# Antibody mutations at the surface of a DUF2591 protein

The antibody Fv covers a patch of a DUF2591 domain-containing protein where a short helical stretch presents lysine, glutamate and tyrosine side by side, flanked by loops and strand residues. All structures and binding changes here are computed predictions, not laboratory measurements.

Target: MKTSELTGAALDWAVAKCEGYTGLHKIAGRMPHEPQLGIYPPRKEYGVMDLSELSYSTDWAQGGPIIEREGIELLCENIGVRWVAIPQKGPEWRGSTPLIAAMRCYVASKLGDEVEIPTELGGQA

Starting antibody: VH: EVQLVESGGGLIQPGGSLRLSCVVSGFDSDLDLISWIRQAPGKGLEWVSVIVGKRSIYYADSVKGRFTISRDSSQNTLYLQMNSLRAEDTAVYYCARISKDEDAWGQGTLVTVSS VL: DIQMTQSPSPLSASVGDRVTITCQASQDISDYLNWYQQKPGKAPKLLIHDATDPQAGVPSRFSGSGSGTDFTFTISSLQPEDIATYYCQQFFRYPFTFGGGTKVEIK

Co-folded model of the target and the binder:
């Protein structure tokens, strides 16, 4: 999947992968057709986390530290429509929110312009 | 090193309420990953509750709906509010933070639920 | 919930004996397992983390092995000060359940 098209859980997973999270496995859900997905944090004492607790692209408390650490610049091209994230090195990235643009920018800096997304998150089989 | 001190235990009748406190001190004394663990007299250890990160809260099934974990960062204190207490809640209650680099336990506080 | 089945309980052995305690998880927990020692009237003490790795300062007679569902804790030569109850605990998924404990006594 193109990094420029990542959104939602797929984008958050890609960010988590860059942050050192590993693995992806089904954990017992409420219904068999509604599986919960687990992921392994880099700090082992957290145990296995529910993937839905990761919200880098929608929660400033999670995405903001990455923006600050990586020195990502943000520009509003169209209010409420389009934001641009500019890395210290490399091309700019766009998103409908500042966090989406910034997280795409971060993912691209680590994983490139295309990311292999697990089928559980909308990737191709 | 992190140091943990529990308080708030005592004798209470069934159906009553108690609030336990765990005061955290030492360097980097954040309140993350501090669990409540209890031990009934002469019995094994039972994991009770934790707050993880900003908002992830987990409970053992035996206490869910009756116990509430919370924290107050201004006092660097973790709380366990215990409502609708039952005789089987009688235990020494510990707070603990455990990882490969940390083995911090409080001394425990005794809760006795008896008529 | 992940069930942790611990055996034997209790255990009697002589000073100098090799003591083996087992813990079985109801599902694969990788190496997300801790072993604790608890002496009467005291809080538990972490001895072995991540199934196999001793904490700093733990005597070399204490060891752990296993991964997945089957785990073993060993005291290679039992000493009088090792009289305690030993617990396993999984930390793979909440709730982080404990085994039932193994009380080790001297014959």
């Amino acid at each position: 999947m193109k990094t420029s098209e990542l959104t939602g859980a797929a984008l958050d997973w890609a960010v988590a992968k860059c942050e050192g999270y590993t693995g992806l496995h089904k954990i017992a859900g409420r219904m068999p057709h509604e599986p919960q997905l687990g992921i392994y944090p880099p700090r082992k004492e957290y145990g296995v986390m529910d993937l839905s607790e990761l919200s880098y692209s929608t929660d400033w408390a999670q995405g903001g530290p990455i923006i600050e650490r990586e020195g990502i610049e943000l520009l509003c091209e169209n209010i409420g429509v389009r934001w641009v994230a500019i890395p210290q090195k490399g091309p700019e990235w766009r998103g409908s929110t500042p966090l989406i643009a910034a997280m795409r920018c971060y993912v691209a800096s680590k994983l490139g312009d295309e990311v292999e997304i697990p089928t559980e998150l909308g990737g191709q089989a | 090193e992190v140091q943990l001190v529990e308080s708030g235990g005592g004798l209470i009748q069934p159906g009553g309420s108690l609030r336990l406190s765990c005061v955290v001190s030492g360097f980097d004394s954040d309140l993350d990953l501090i669990s409540w663990i209890r031990q009934a007299p002469g019995k094994g250890l039972e994991w009770v509750s934790v707050i993880v990160g900003k908002r992830s809260i987990y409970y053992a099934d035996s206490v869910k709906g009756r116990f509430t974990i919370s924290r107050d960062s201004s006092q660097n204190t973790l709380y366990l509010q215990m409502n609708s207490l039952r005789a089987e809640d009688t235990a020494v209650y510990y707070c603990a933070r455990i990882s490969k680099d940390e083995d911090a336990w409080g001394q425990g506080t005794l809760v006795t639920v008896s008529s | 919930d992940i069930q942790m089945t611990q055996s034997p309980s209790p255990l009697s052995a002589s000073v100098g004996d090799r003591v083996t305690i087992t813990c079985q998880a109801s599902q694969d927990i990788s190496d997300y397992l801790n072993w604790y020692q608890q002496k009467p009237g005291k809080a538990p003490k972490l001895l072995i983390h991540d199934a196999t790795d001793p904490q700093a300062g733990v005597p070399s007679r204490f060891s752990g092995s296993g991964s997945g569902t089957d785990f073993t804790f060993t005291i290679s030569s039992l000493q009088p000060e090792d009289i305690a109850t030993y617990y396993c605990q999984q930390f793979f998924r909440y709730p982080f359940t404990f085994g039932g404990g193994t009380k080790v006594e001297i014959k």

Numbering is sequential along each chain, not Kabat. Antibody residues are marked heavy or light; the others belong to the target. Each mutant is built on the running best and compared with it, beginning with the starting antibody.

## 1. Heavy 53, 56 and 98

With heavy glycine 53 to isoleucine, serine 56 to asparagine and isoleucine 98 to tyrosine, predicted binding is stronger. Heavy Ile53 rests against target Tyr46 and Met49, where glycine had no steady contact, and heavy Tyr98 lies against Glu45, which isoleucine only grazed. Added packing plausibly outweighs losing heavy Ser56's hydrogen bond to Glu53, though no mutation is tested alone. All three carry forward.

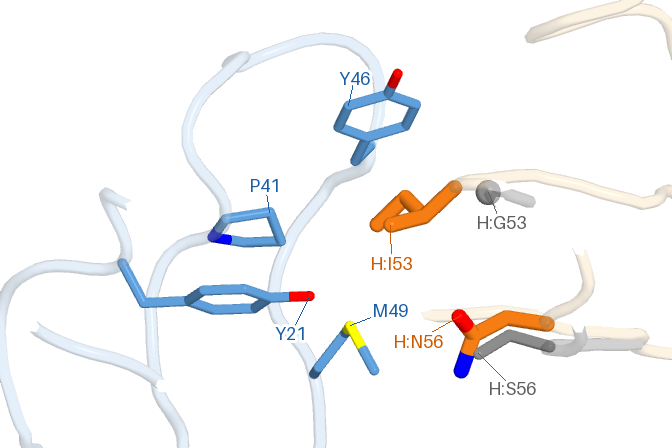
Heavy glycine 53 to isoleucine and serine 56 to asparagine near target Tyr46 and Met49, with the old binder overlaid on the new pose (old side chains gray, new orange, target blue). In every panel, a dashed line is a polar contact in that particular model; only those that persist from model to model count as bonds in the text.

## 2. Heavy 32, light 93 and 94

Combining heavy aspartate 32 to valine, light arginine 93 to glycine and light tyrosine 94 to phenylalanine is predicted to be severely deleterious. No reliable pose emerges. Valine cannot reproduce heavy Asp32's hydrogen bond to target Tyr46, and glycine lacks the reach of light Arg93 toward Ile27 and the Ala28 backbone. Either loss could matter.

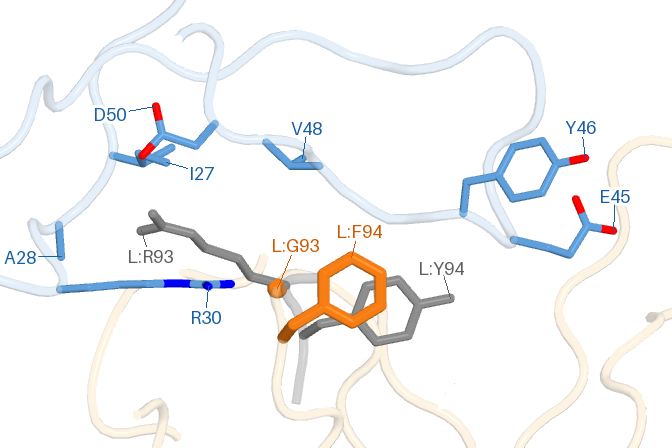
Light arginine 93 to glycine and tyrosine 94 to phenylalanine, overlaid on the earlier pose near target Ile27, Ala28 and Tyr46.

## 3. Heavy 100 and light 96

Heavy lysine 100 to leucine with light phenylalanine 96 to serine is predicted to impair binding greatly. The complex cannot be modelled confidently. Heavy Lys100 bonded to target Glu45 through its backbone, which leucine could also do, and light Phe96 only brushed residues 45–47. These contacts do not explain so large a drop.

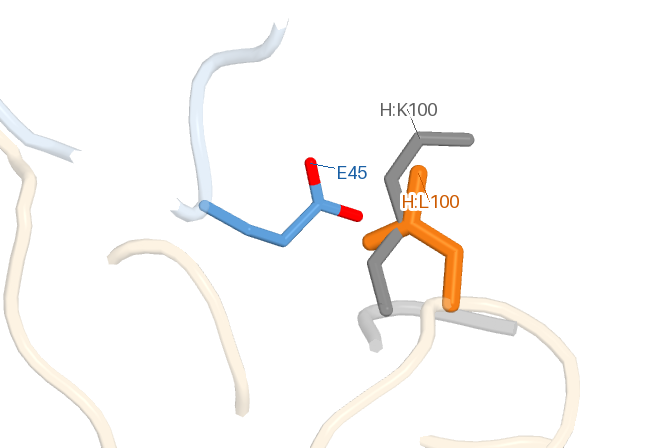
Heavy lysine 100 to leucine, overlaid on the earlier pose beside target Glu45.

## 4. Light 31

Light aspartate 31 to threonine is predicted to be harmful. A salt bridge to target Lys44 becomes a hydrogen bond, and packing loosens elsewhere, including heavy Ile53 against Tyr46. The lysine appears to prefer a charged partner here.

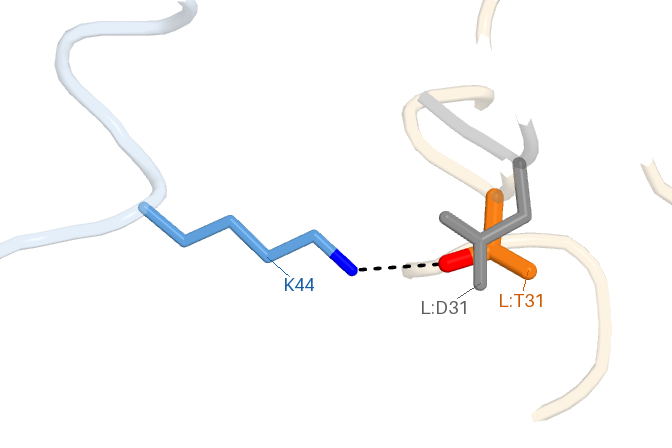
Light aspartate 31 to threonine beside target Lys44.

## 5. Heavy 98, light 50 and 93

After heavy tyrosine 98 to aspartate, light aspartate 50 to glutamate and light arginine 93 to serine, predicted binding is far weaker. The placement is uncertain, so only the old contacts offer clues. An acid replaces the ring against target Glu45, risking repulsion; the salt-bridge partner of Lys44 lengthens; and serine probably falls short of Ile27 and Ala28.

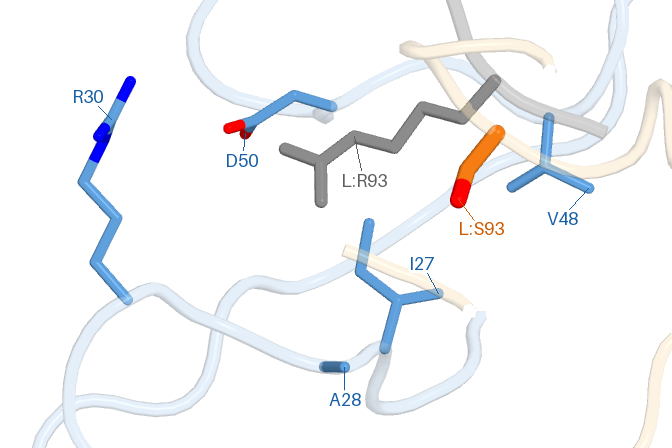
Light arginine 93 to serine near target Ile27, Ala28 and Arg30.

## 6. Heavy 32 and 53, light 50

Heavy aspartate 32 to asparagine, heavy isoleucine 53 to threonine and light aspartate 50 to leucine are together predicted to be very harmful. No dependable pose results. Leucine cannot form a salt bridge with target Lys44, while Tyr46 has one partner neutralized and another made smaller and more polar. Their shares of the loss cannot be separated.

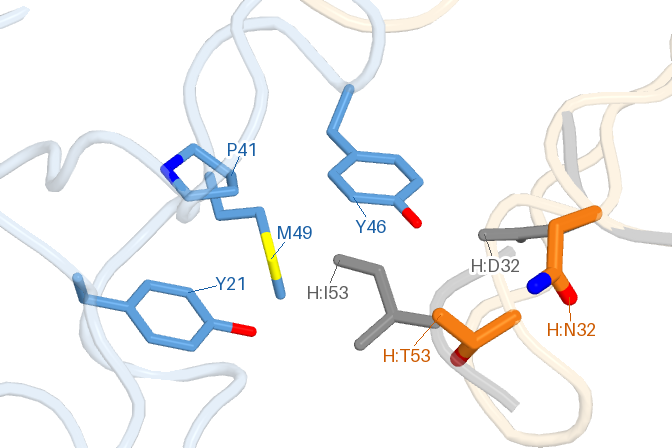
Heavy isoleucine 53 to threonine and aspartate 32 to asparagine, overlaid on the earlier pose near target Tyr46 and Met49.

## 7. Heavy 52 and light 94

Heavy valine 52 to isoleucine with light tyrosine 94 to asparagine is predicted to improve binding. Heavy Ile52 keeps the contact with target Tyr46, and its extra carbon may fit the ring more snugly. Light Tyr94 only skimmed Glu45 and Tyr46, whereas light Asn94 hydrogen-bonds through its backbone to Arg30. Either could account for the gain, and both join the running best.

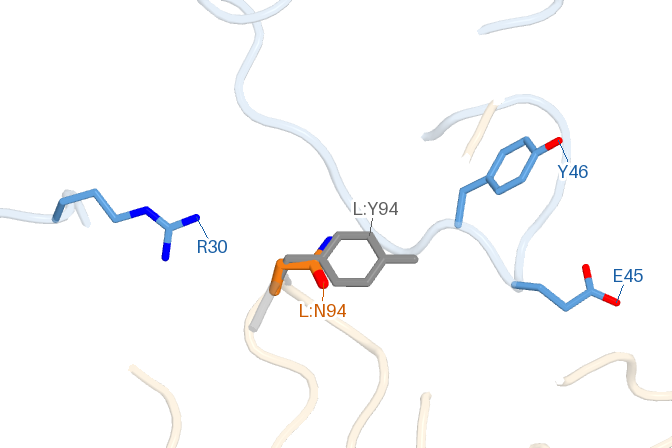
Light tyrosine 94 to asparagine near target Arg30, Glu45 and Tyr46.

## 8. Light 91

Light phenylalanine 91 to serine is predicted to be neutral. The ring lay against target Lys44 and Glu45, while serine makes only glancing contact with Lys44 and Gly47. That packing seems dispensable, but the running best retains phenylalanine.

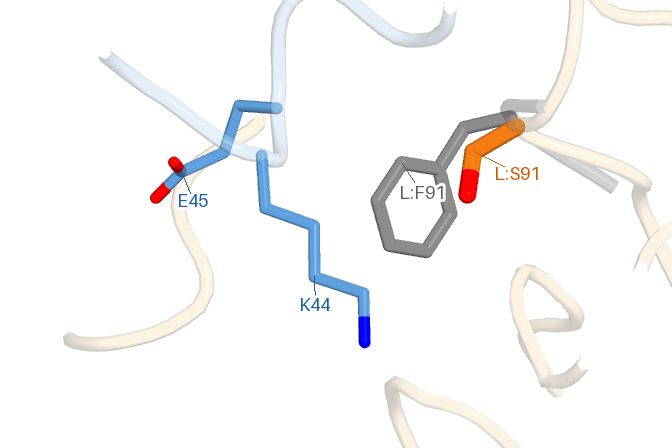
Light phenylalanine 91 to serine beside target Lys44 and Glu45.

## 9. Light 94

Light asparagine 94 to histidine is predicted to be beneficial. The backbone bond to target Arg30 disappears, and histidine only brushes Tyr46. Elsewhere, light Phe96 settles against Gly47 and heavy Arg55 against Ala61, so the benefit may be indirect. This mutant becomes the running best.

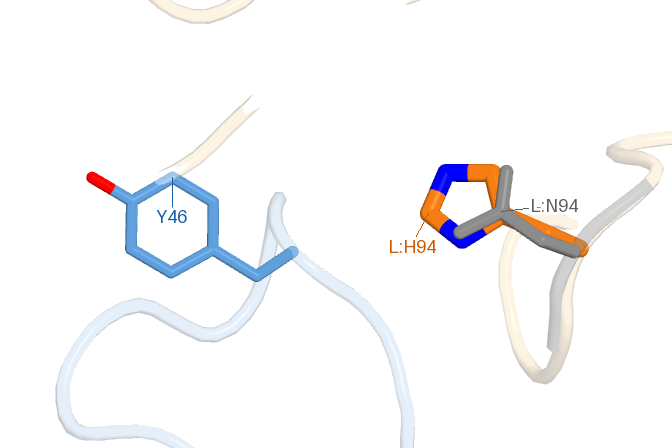
Light asparagine 94 to histidine beside target Tyr46.

## 10. Heavy 31 and 100

Predicted binding is weaker with heavy leucine 31 to glutamate and lysine 100 to arginine. Heavy 31, previously without steady contact, makes backbone hydrogen bonds to target Arg43 and Tyr46. Heavy Arg100 adds a salt bridge to Glu45 but brings positive charge close to Lys44. Meanwhile heavy Asp32 loses its hold on Tyr46, and heavy Leu33 leaves Glu45. These costs may outweigh the new bonds.

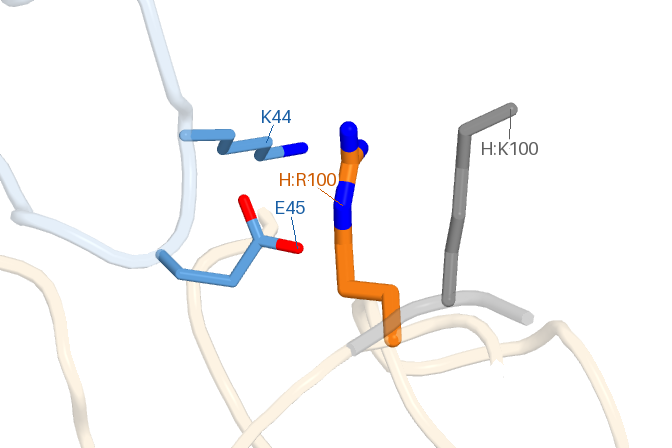
Heavy lysine 100 to arginine beside target Lys44 and Glu45.

## 11. Light 32

Light tyrosine 32 to tryptophan is predicted to impair binding. The larger ring keeps tyrosine's contacts with target Tyr40, Lys44 and Gly47 and also reaches Val48, but light Asp50 no longer rests against Lys44. The extra bulk may disturb the fit of its neighbors.

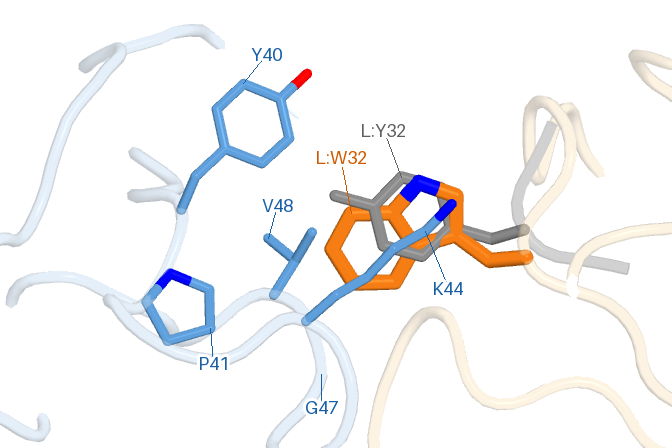
Light tyrosine 32 to tryptophan among target Tyr40, Lys44, Gly47 and Val48.

## 12. Light 32, 33 and 94

The combination of light tyrosine 32 to tryptophan, leucine 33 to phenylalanine and histidine 94 to asparagine is predicted to be deleterious. Tryptophan covers the same residues as tyrosine, light 33 stays clear of the target, and light 94 still only grazes Tyr46. Light Asp50 again loses its packing against Lys44, and heavy Ile53 leaves Met49. The result agrees with the single-mutation comparisons at light 32 and 94.

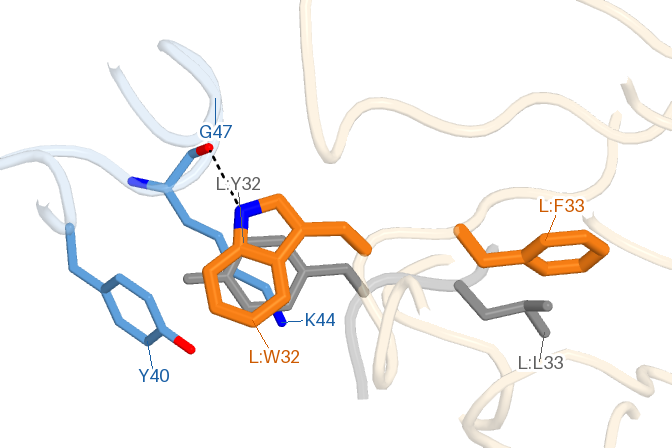
Light tyrosine 32 to tryptophan and leucine 33 to phenylalanine, with target Tyr40, Lys44 and Gly47.

## 13. Heavy 33 and 54

Heavy leucine 33 to alanine with lysine 54 to phenylalanine weakens predicted binding. Alanine keeps leucine's contact with target Tyr46 but cannot reach Glu45. Heavy Phe54 finds Pro65, where lysine had no steady partner, and neighboring residues gain hydrogen bonds to Tyr21 and Glu53. However, heavy Ile53 leaves both Tyr46 and Met49, suggesting that central packing is worth more than these peripheral gains.

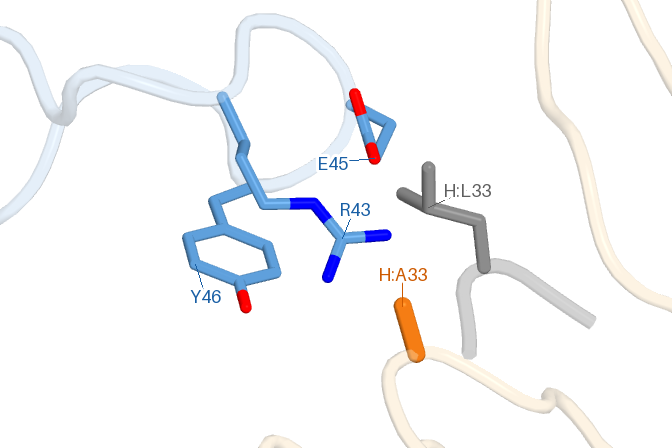
Heavy leucine 33 to alanine near target Arg43, Glu45 and Tyr46.

## 14. Heavy 31 and light 32

Pairing heavy leucine 31 to glutamate with light tyrosine 32 to tryptophan is predicted to be harmful. Tryptophan extends to target Pro41 and Val48, and heavy Glu31 again makes backbone bonds to Arg43 and Tyr46. Heavy Asp32 loses Tyr46, as in mutant 10, and so does heavy Ile53. New heavy-chain contacts with Arg69 and Glu19 apparently do not compensate.

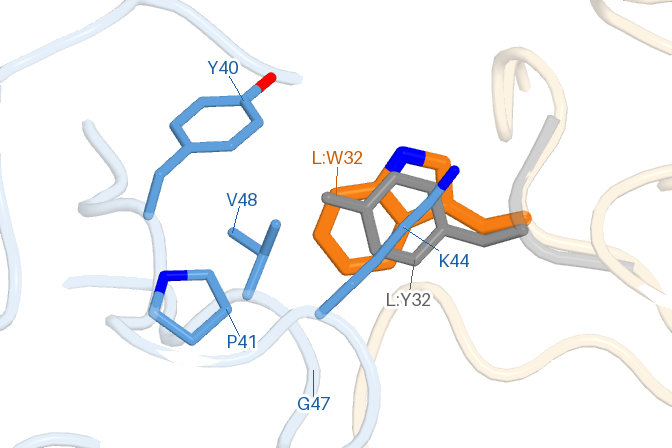
Light tyrosine 32 to tryptophan near target Tyr40, Pro41, Lys44 and Val48, with the old binder overlaid on the new pose.

## The final design and the target's preferences

Mutant 9 is the best overall, carrying heavy Ile52, Ile53, Asn56 and Tyr98 and light His94. Its predicted binding is far stronger than the starting antibody's, and its modelled interface is moderately confident.

Final antibody: VH: EVQLVESGGGLIQPGGSLRLSCVVSGFDSDLDLISWIRQAPGKGLEWVSVIIIKRNIYYADSVKGRFTISRDSSQNTLYLQMNSLRAEDTAVYYCARYSKDEDAWGQGTLVTVSS VL: DIQMTQSPSPLSASVGDRVTITCQASQDISDYLNWYQQKPGKAPKLLIHDATDPQAGVPSRFSGSGSGTDFTFTISSLQPEDIATYYCQQFFRHPFTFGGGTKVEIK

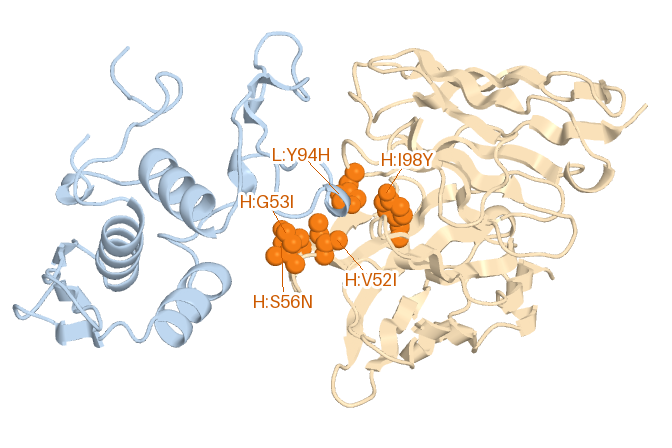
The final complex, with the target pale blue, the binder pale orange and side chains differing from the start as orange spheres.

The predictions favor surrounding target Lys44, Glu45 and Tyr46. Lys44 suits aspartates at light 31 and 50, with tyrosine at light 32. Glu45 takes packing from heavy Leu33 and Tyr98 and a backbone bond from heavy Lys100. Tyr46 suits aliphatic side chains at heavy 33, 52 and 53, plus a hydrogen bond from heavy Asp32. At the edges, the favored design has light Arg93 reaching Ile27, Ala28 and Gln36, and heavy Tyr58 bonding to Glu53. Histidine is preferred to asparagine at light 94, while light 91 tolerates serine.

The predictions argue against removing the charge at light 31 or enlarging light 32 to tryptophan. Less certainly, since those mutations came in groups, they disfavor shortening light Arg93, placing glutamate at heavy 31, and trading the packing around Tyr46 for extra contacts at the rim.